# Side-chain substitutions in a nanobody designed against a nitroreductase family protein

The target was a deazaflavin-dependent oxidoreductase of the nitroreductase family, from Actinomycetes.

Target sequence: MPANSAERNERIIASFRSHGGDVPLENFGKRLILLHHCGNVSGREYVTPLVALRDDEDTWFIAASAGGTERHPAWYLNLTARPRTTIETPDGVESVSVIDLDEPERSQAWAKFESPLHNVEHANFRSYQERTSRTIPVVALRRATEVPS

Starting nanobody, numbered sequentially along the chain: QVQLVESGGGSVQAGGSLRLSCAASGSTSSITNYGWFRQAPGKEREGVAALVIGHGLTYYANSVKGRFTVSLDNAKNTVYLQMNSLKPEDTALYYCAATVGRSRVGIGPEKFDYWGQGTQVTVSA

Structure prediction before any mutation:
């Protein structure tokens, strides 16, 4: 997701939570998750709606594209400062481990975001990379195992 | 199988407070969500509040946000709904609900597996 007004994000979050993760607003459908993250200094909790791509049943990828701006979004800095967080997905609420991907895994995951199969009207990831000189980070969120065995 | 029993309903004047309780029994270790729902005469049942166990995440209907608080005493398998600043519009039969297995997002009734019998809340002007 590019940098957006707080009001737009609040509408998306409300839509997500009212429709069990289906966001017809702006034609997002079930492509979003709600990422929970905490400010490093304040400790304040934030929720950010983001396009997420599945790698498998246990893994989501999110990209710190910020609409192709030259700075990493605040949520990326907050998220990668901690080893775990919570996400809300259309399939449920998950505790996840946070993995800031190194190469070559970052590039492999980024290629998925550039695929036309994942384009949404308001997210064009290839154009985002074209607008900036920074390498756009990709974060893997991996489902934490909570069942003792 | 889970059984849910609500209590704490009653009559109160507008501006007053009530606390509802819901005691869960049976296979309670499988519960992942608790929810509170309400139904006024002639209206559809609507979600009021929900809580996701283990994540500290709560959901509220816009009409009750800031006035109602859902909480859980997990040791007692009891979920609460603290209702403050009550309005006549809050008059309804209030139901406790629970989900087993995978946790769910939001307050939609289709995401809940087990339901209590309900407790009446009446708020007079």
């Amino acid at each position: 997701m590019p940098a957006n007004s707080a009001e737009r994000n609040e509408r998306i979050i409300a839509s997500f939570r009212s429709h069990g993760g289906d966001v017809p607003l702006e034609n997002f459908g079930k492509r979003l998750i709600l990422l929970h993250h905490c400010g490093n200094v304040s400790g304040r909790e934030y929720v950010t709606p983001l396009v997420a791509l599945r790698d498998d049943e246990d893994t989501w990828f999110i990209a710190a594209s910020a609409g192709g701006t030259e700075r990493h979004p605040a949520w990326y800095l907050n998220l990668t400062a901690r080893p775990r967080t919570t996400i809300e997905t259309p399939d449920g609420v998950e505790s996840v481990s946070v993995i800031d991907l190194d190469e070559p895994e970052r590039s492999q995951a980024w290629a998925k975001f550039e695929s036309p199969l994942h384009n949404v009207e308001h997210a064009n990831f290839r154009s985002y990379q074209e607008r900036t000189s920074r390498t756009i980070p990709v974060v893997a969120l991996r489902r934490a195992t909570e069942v003792p065995s | 199988q889970v059984q849910l029993v609500e209590s704490g309903g009653g009559s109160v004047q507008a501006g007053g407070s009530l606390r509802l309780s819901c005691a869960a029994s049976g296979s309670t270790s499988s519960i992942t969500n608790y929810g509170w729902f309400r139904q006024a005469p002639g209206k559809e049942r609507e979600g009021v509040a929900a809580l996701v166990i283990g994540h500290g995440l709560t959901y509220y209907a816009n009409s009750v946000k800031g006035r109602f608080t859902v909480s859980l005493d997990n040791a007692k398998n009891t979920v609460y709904l603290q209702m403050n600043s009550l309005k006549p519009e809050d008059t309804a039969l209030y139901y406790c609900a629970a989900t087993v297995g995978r946790s769910r997002v939001g307050i939609g009734p289709e995401k809940f597996d087990y339901w209590g019998q309900g407790t009446q809340v009446t708020v007079s002007a």

All structures and outcomes below were predicted computationally, and none was tested by experiment.

## Round 1: phenylalanine at 59 and alanine at 103

Phenylalanine in place of the nanobody's Tyr59 (CDR2), with alanine in place of Ser103 (CDR3), was computed to be unfavorable. Each substitution removed a hydroxyl group, but neither design docked reliably, so contacts could not explain the result. The starting sequence remained the template.

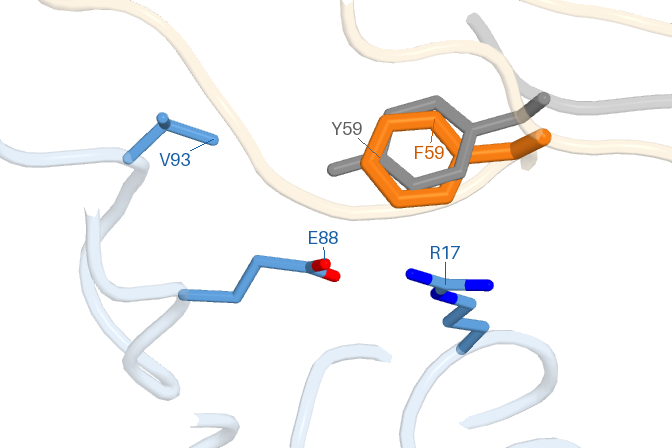
Phenylalanine in place of Tyr59 near Arg17, Glu88 and Val93, with the old side chain gray, the new one orange and target residues blue. The close-ups each come from a single predicted structure, whose polar contacts are dashed; a bond that most other predictions lack is treated as absent in the text.

## Round 2: valine at 108

Valine in place of Gly108 in CDR3 was expected to enhance affinity, and the variant became the template. A defined binding mode emerged, with valine grazing the target's Arg17, Ser18 and Gly20 at the end of a helix. Such light contact suggested that stiffening the loop might also have mattered.

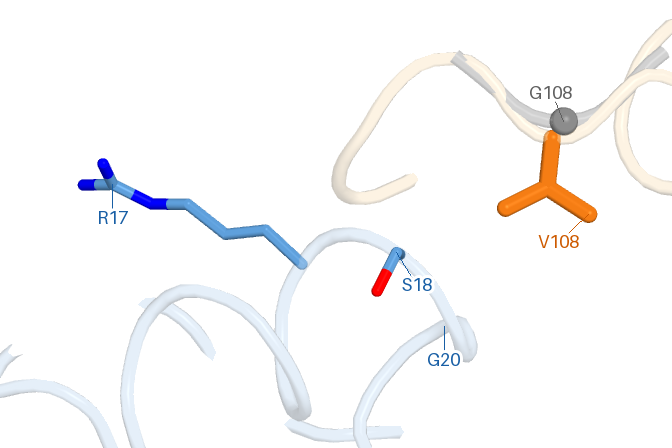
Valine in place of Gly108, with target Arg17, Ser18 and Gly20.

## Round 3: phenylalanine at 104 and aspartate at 106

Phenylalanine in place of Arg104, together with aspartate in place of Gly106, was computed to be strongly unfavorable. These CDR3 residues had only brushed the target, arginine at Asp91, Gly92 and Val93 and glycine at Arg17, yet the variant had no reliable placement. Lost positive charge or restricted loop geometry could have been responsible.

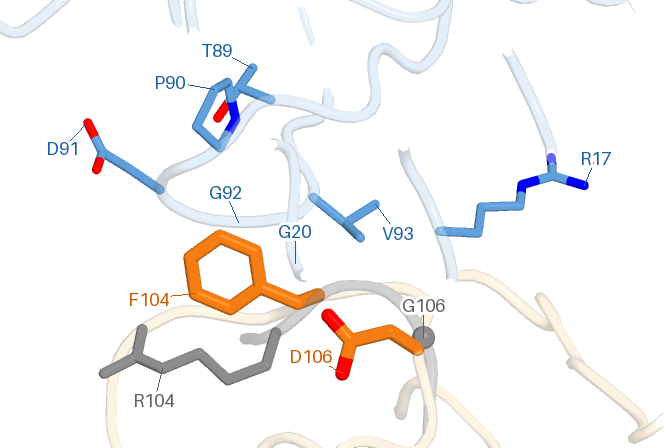
Phenylalanine at 104 and aspartate at 106, overlaid on the template's pose near target Arg17 and Asp91.

## Round 4: histidine at 57

Histidine in place of Leu57 in CDR2 was expected to reduce affinity sharply. Leucine had rested against the target's strand residues His36, Glu88 and Val93, whereas the variant did not settle on a site. A flat, polar ring probably fitted this surface less well than an aliphatic group.

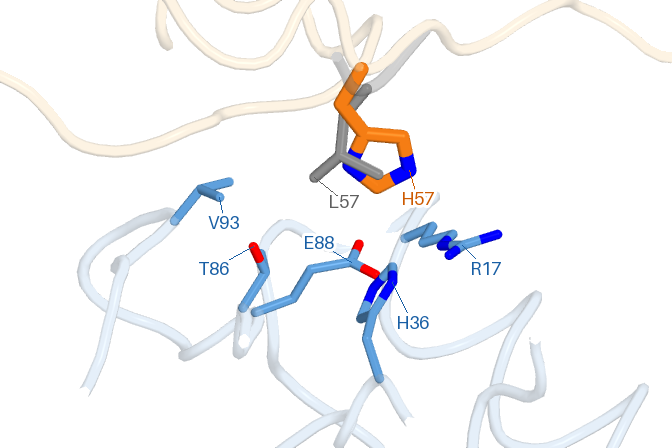
Histidine in place of Leu57, overlaid on the template's pose beside target His36, Glu88 and Val93.

## Round 5: leucine at 105

With leucine in place of Val105 in CDR3, the computed effect was highly unfavorable. Valine's packing against the target's Phe16 and Glu88 gave way to uncertain docking. Both side chains are hydrophobic, which pointed to a constraint on size or shape.

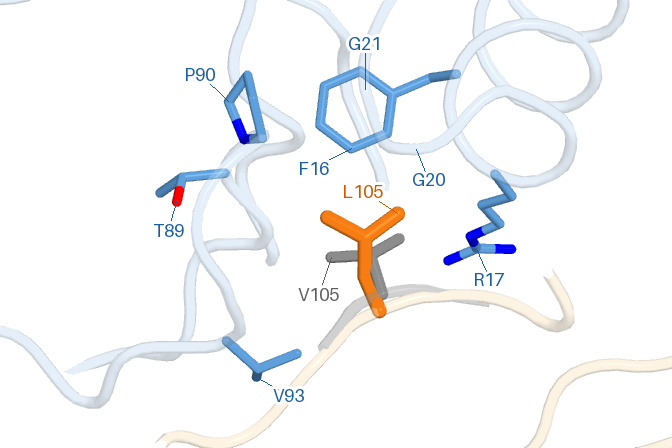
Leucine in place of Val105, near target Phe16, Arg17 and Gly20.

## Round 6: proline at 103

Proline in place of Ser103 was computed to be favorable and was carried forward. Serine had hydrogen-bonded to the backbone of the target's Val93, and proline made a bond between the two main chains instead. Its ring may have held CDR3 in a shape suited to pairing with this strand.

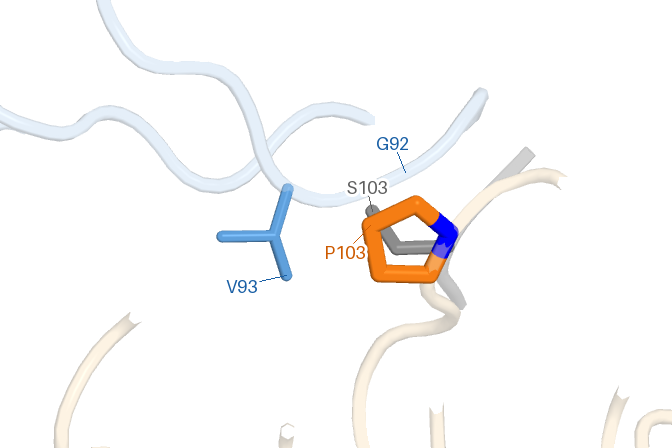
Proline in place of Ser103, with target Gly92 and Val93.

## Round 7: isoleucine at 57 and arginine at 59

Isoleucine in place of Leu57 and arginine in place of Tyr59 were jointly expected to reduce affinity greatly. Leucine had contacted the target's His36, Glu88 and Val93, while tyrosine lay against Arg17 and hydrogen-bonded to Glu88. The variant could not be placed with confidence. Repulsion between the new arginine and Arg17 was one possible cause.

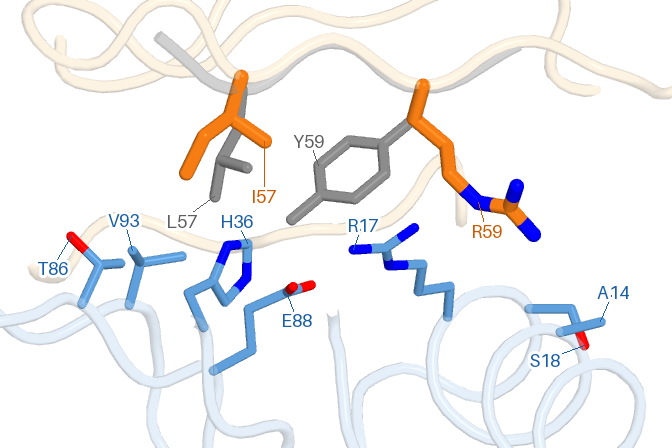
Isoleucine at 57 and arginine at 59, overlaid on the template's pose near target Arg17, His36 and Glu88.

## Round 8: arginine at 108

Arginine in place of Val108 was computed to be unfavorable. It kept valine's packing on the target's His19 and also reached Ser18, so lost contact was not the explanation. A long, charged side chain may have supported the loop less well.

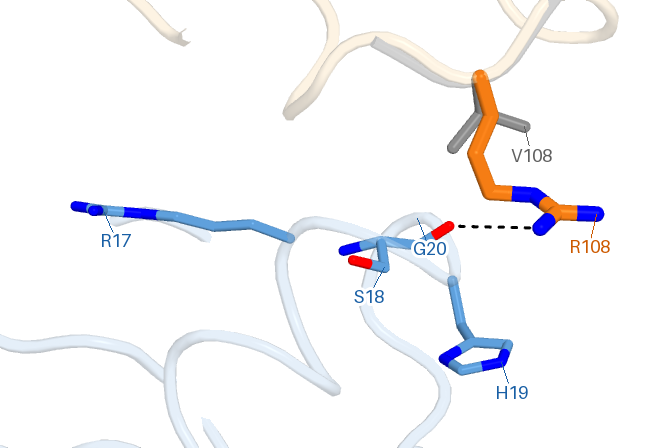
Arginine in place of Val108, with target Ser18 and His19.

## Round 9: threonine at 55 and arginine at 108

A large reduction in affinity was expected from threonine in place of His55 (CDR2) combined with arginine in place of Val108. Histidine had lain along the target's Val93, Glu94 and Ser95, and valine against His19, but no dependable complex remained. Arginine alone had cost less, suggesting that losing the histidine ring added to the penalty.

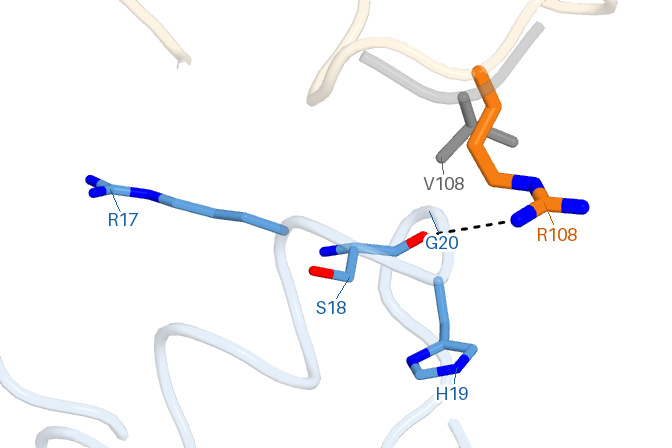
Arginine in place of Val108, near target Arg17, Ser18, His19 and Gly20.

## Round 10: arginine at 111

Arginine in place of Lys111 in CDR3 was computed to be essentially neutral, and the template kept lysine. Lysine had skimmed the target's Gly20, while arginine packed against it and hydrogen-bonded to its backbone. The contacts did not reveal why this brought no gain.

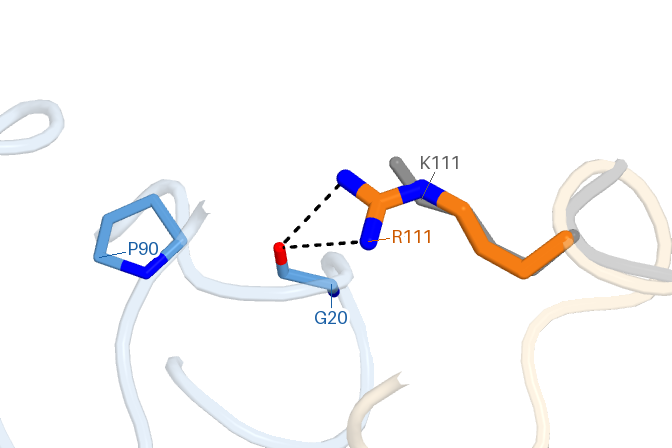
Arginine in place of Lys111, with target Gly20 and Pro90.

## Round 11: lysine at 54 and isoleucine at 57

Lysine in place of Gly54, with isoleucine in place of Leu57, was expected to enhance affinity, and both CDR2 substitutions entered the template. Glycine had made no stable contact, whereas lysine hydrogen-bonded to the target's Ser95 and packed on Val147. Isoleucine retained His36 and Glu88 but not Val93. The nanobody's His55 also gained packing on Thr86 and a hydrogen bond to Ser95.

Neither substitution could be credited alone, although isoleucine's acceptance here cast suspicion on Arg59 in round 7.

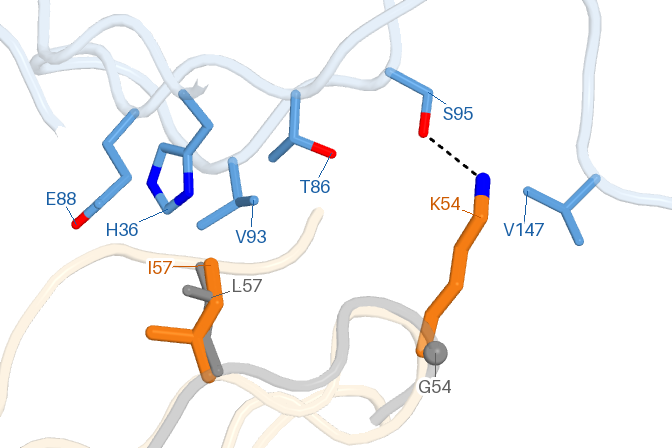
Lysine at 54 and isoleucine at 57, with target His36, Glu88, Ser95 and Val147.

## Round 12: lysine at 105

Lysine in place of Val105 was computed to be severely unfavorable. Valine had nestled among the target's Phe16, Arg17, Glu88 and Gly92, and the variant lost any clear binding mode. As with leucine, the longer side chain probably did not fit, and burying a charge may have compounded the cost.

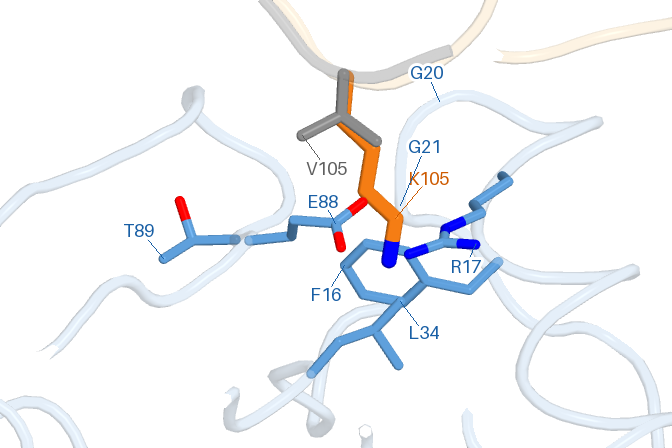
Lysine in place of Val105, overlaid on the template's pose near target Phe16, Arg17 and Glu88.

## Round 13: glutamine at 59 and histidine at 104

Glutamine in place of Tyr59, alongside histidine in place of Arg104, was expected to reduce affinity markedly. Tyrosine had packed on the target's Arg17 and Glu88 and hydrogen-bonded to the latter, while arginine had bonded to the Asp91 backbone. Docking became unreliable, and either loss could have contributed.

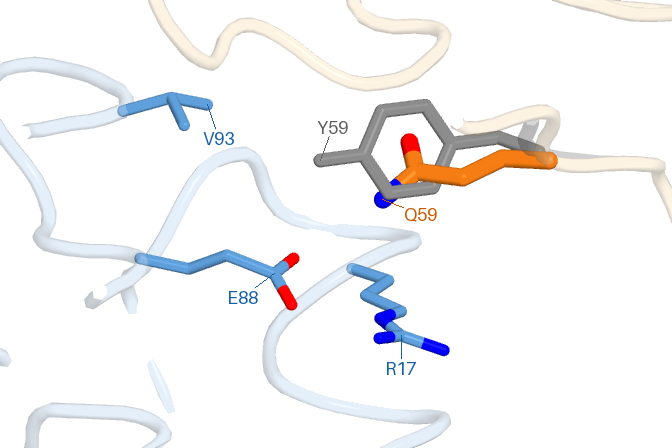
Glutamine in place of Tyr59, overlaid on the template's pose near target Arg17, Glu88 and Val93.

## Round 14: glutamate at 103

For glutamate in place of Pro103, the computed outcome was very unfavorable. The main-chain hydrogen bond to the target's Val93 disappeared, leaving only glancing contact with Gly92 and Val93. Glutamate lacks proline's rigidity, and its charge may have been unwelcome near the target's Asp91 and Glu94.

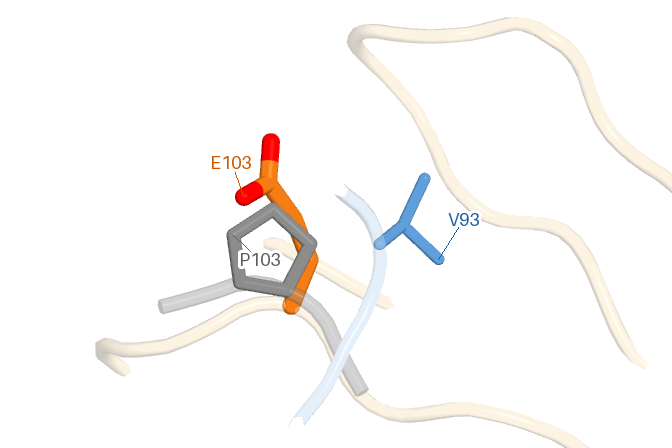
Glutamate in place of Pro103, with target Val93.

## Round 15: asparagine at 57

Asparagine in place of Ile57 was expected to reduce affinity substantially. Isoleucine had packed against the target's His36 and Glu88, and without it the nanobody's position was uncertain. Like histidine earlier, asparagine suggested that this site needed nonpolar packing despite its polar neighbors.

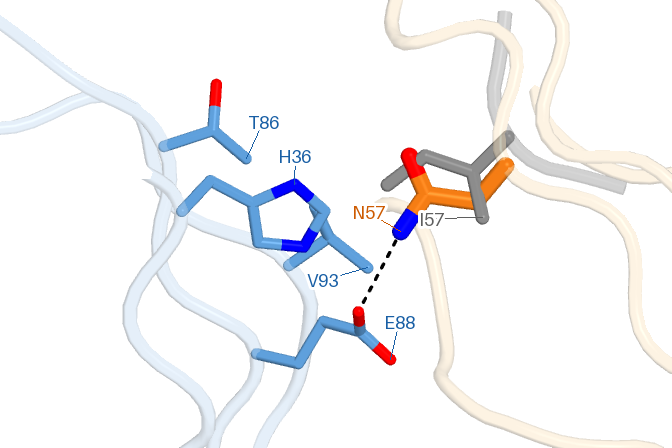
Asparagine in place of Ile57, near target His36 and Glu88.

## Round 16: leucine at 34 and histidine at 111

Leucine in place of Tyr34 (CDR1), with histidine in place of Lys111, was computed to be favorable, and the template acquired both. Position 34 made no persistent target contact before or after. Histidine packed on the target's Gly20, where lysine had only brushed Gly20 and Pro90. Because arginine had packed there without benefit, the gain may have reflected ring shape, reduced charge or an indirect effect of leucine.

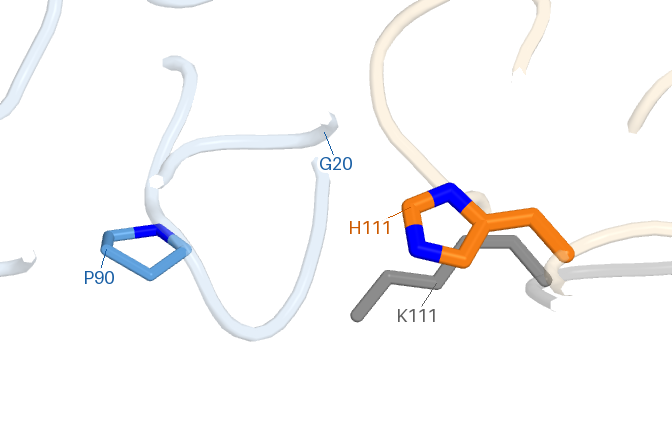
Histidine in place of Lys111, with target Gly20 and Pro90.

## Round 17: leucine at 59

Leucine in place of Tyr59 was expected to reduce affinity steeply. It still met the target's Arg17 but lost both packing and hydrogen bonding to Glu88. The nanobody's Ile57 also left Glu88, and Val105 left Arg17. A new main-chain bond from Ile107 to Arg17 and packing of Val108 on Gly20 apparently did not compensate. Tyrosine thus seemed to organize the surrounding interface.

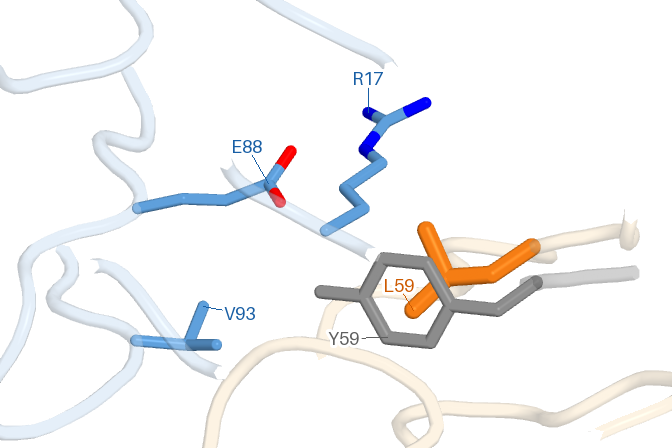
Leucine in place of Tyr59, with target Arg17, Glu88 and Val93.

## Round 18: tyrosine at 102 and methionine at 105

Tyrosine in place of Arg102 (CDR3) and methionine in place of Val105 were together computed to be strongly unfavorable. Tyrosine removed a positive charge near the target's Arg143, packed on Asp91, Gly92 and Glu94, and hydrogen-bonded to Glu94. Methionine kept Phe16, Gly20 and Glu88 but lost Arg17 and Gly92, while the nanobody's Val108 and His111 lost their packing on His19 and Gly20, respectively. Earlier results at 105 made methionine the likelier cause, though it was not tested alone.

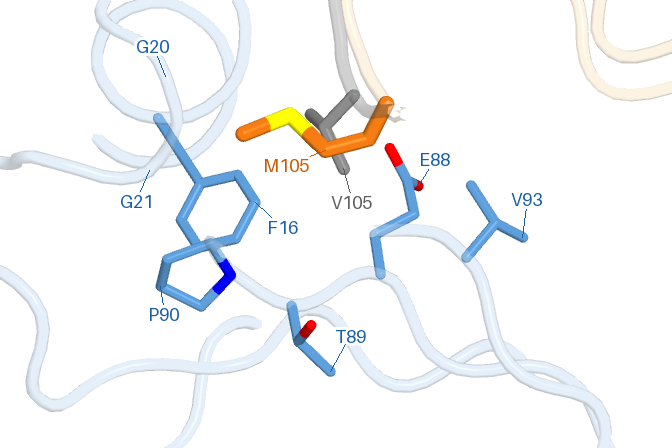
Methionine in place of Val105, with target Phe16, Gly20 and Glu88.

## The resulting design and the target's preferences

The best design was the template from round 16, carrying Leu34, Lys54, Ile57, Pro103, Val108 and His111. It was computed to be far more favorable than the start, with moderate confidence in its interface.

Its sequence: QVQLVESGGGSVQAGGSLRLSCAASGSTSSITNLGWFRQAPGKEREGVAALVIKHGITYYANSVKGRFTVSLDNAKNTVYLQMNSLKPEDTALYYCAATVGRPRVGIVPEHFDYWGQGTQVTVSA

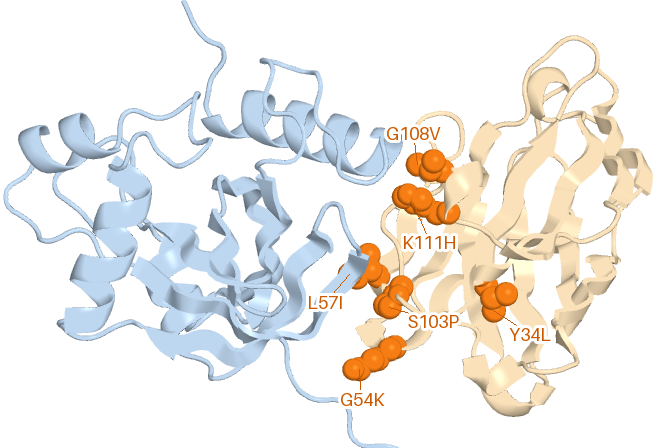
The final complex, with the target pale blue, the nanobody pale orange and substituted side chains as orange spheres.

In CDR2, the predictions favored a branched aliphatic residue at 57 against the target's His36 and Glu88, and tyrosine at 59 to span Arg17 and Glu88 with its ring and hydroxyl. Supporting contacts came from Val52 on the target's Val93, from His55 on Thr86, Val93 and Ser95, and from Lys54, which in this model formed a salt bridge with Glu146.

In CDR3, they favored proline at 103 for main-chain pairing with the target's Val93, and compact valines at 105, between Phe16 and Glu88, and at 108, against His19. Histidine at 111 was compatible with packing on Gly20.

The predictions argued against polar residues at 57, replacement of Tyr59, glutamate at 103, longer side chains at 105 and arginine at 108. Overall, they favored close fit to the target's helix end and neighboring strands over simply adding contacts.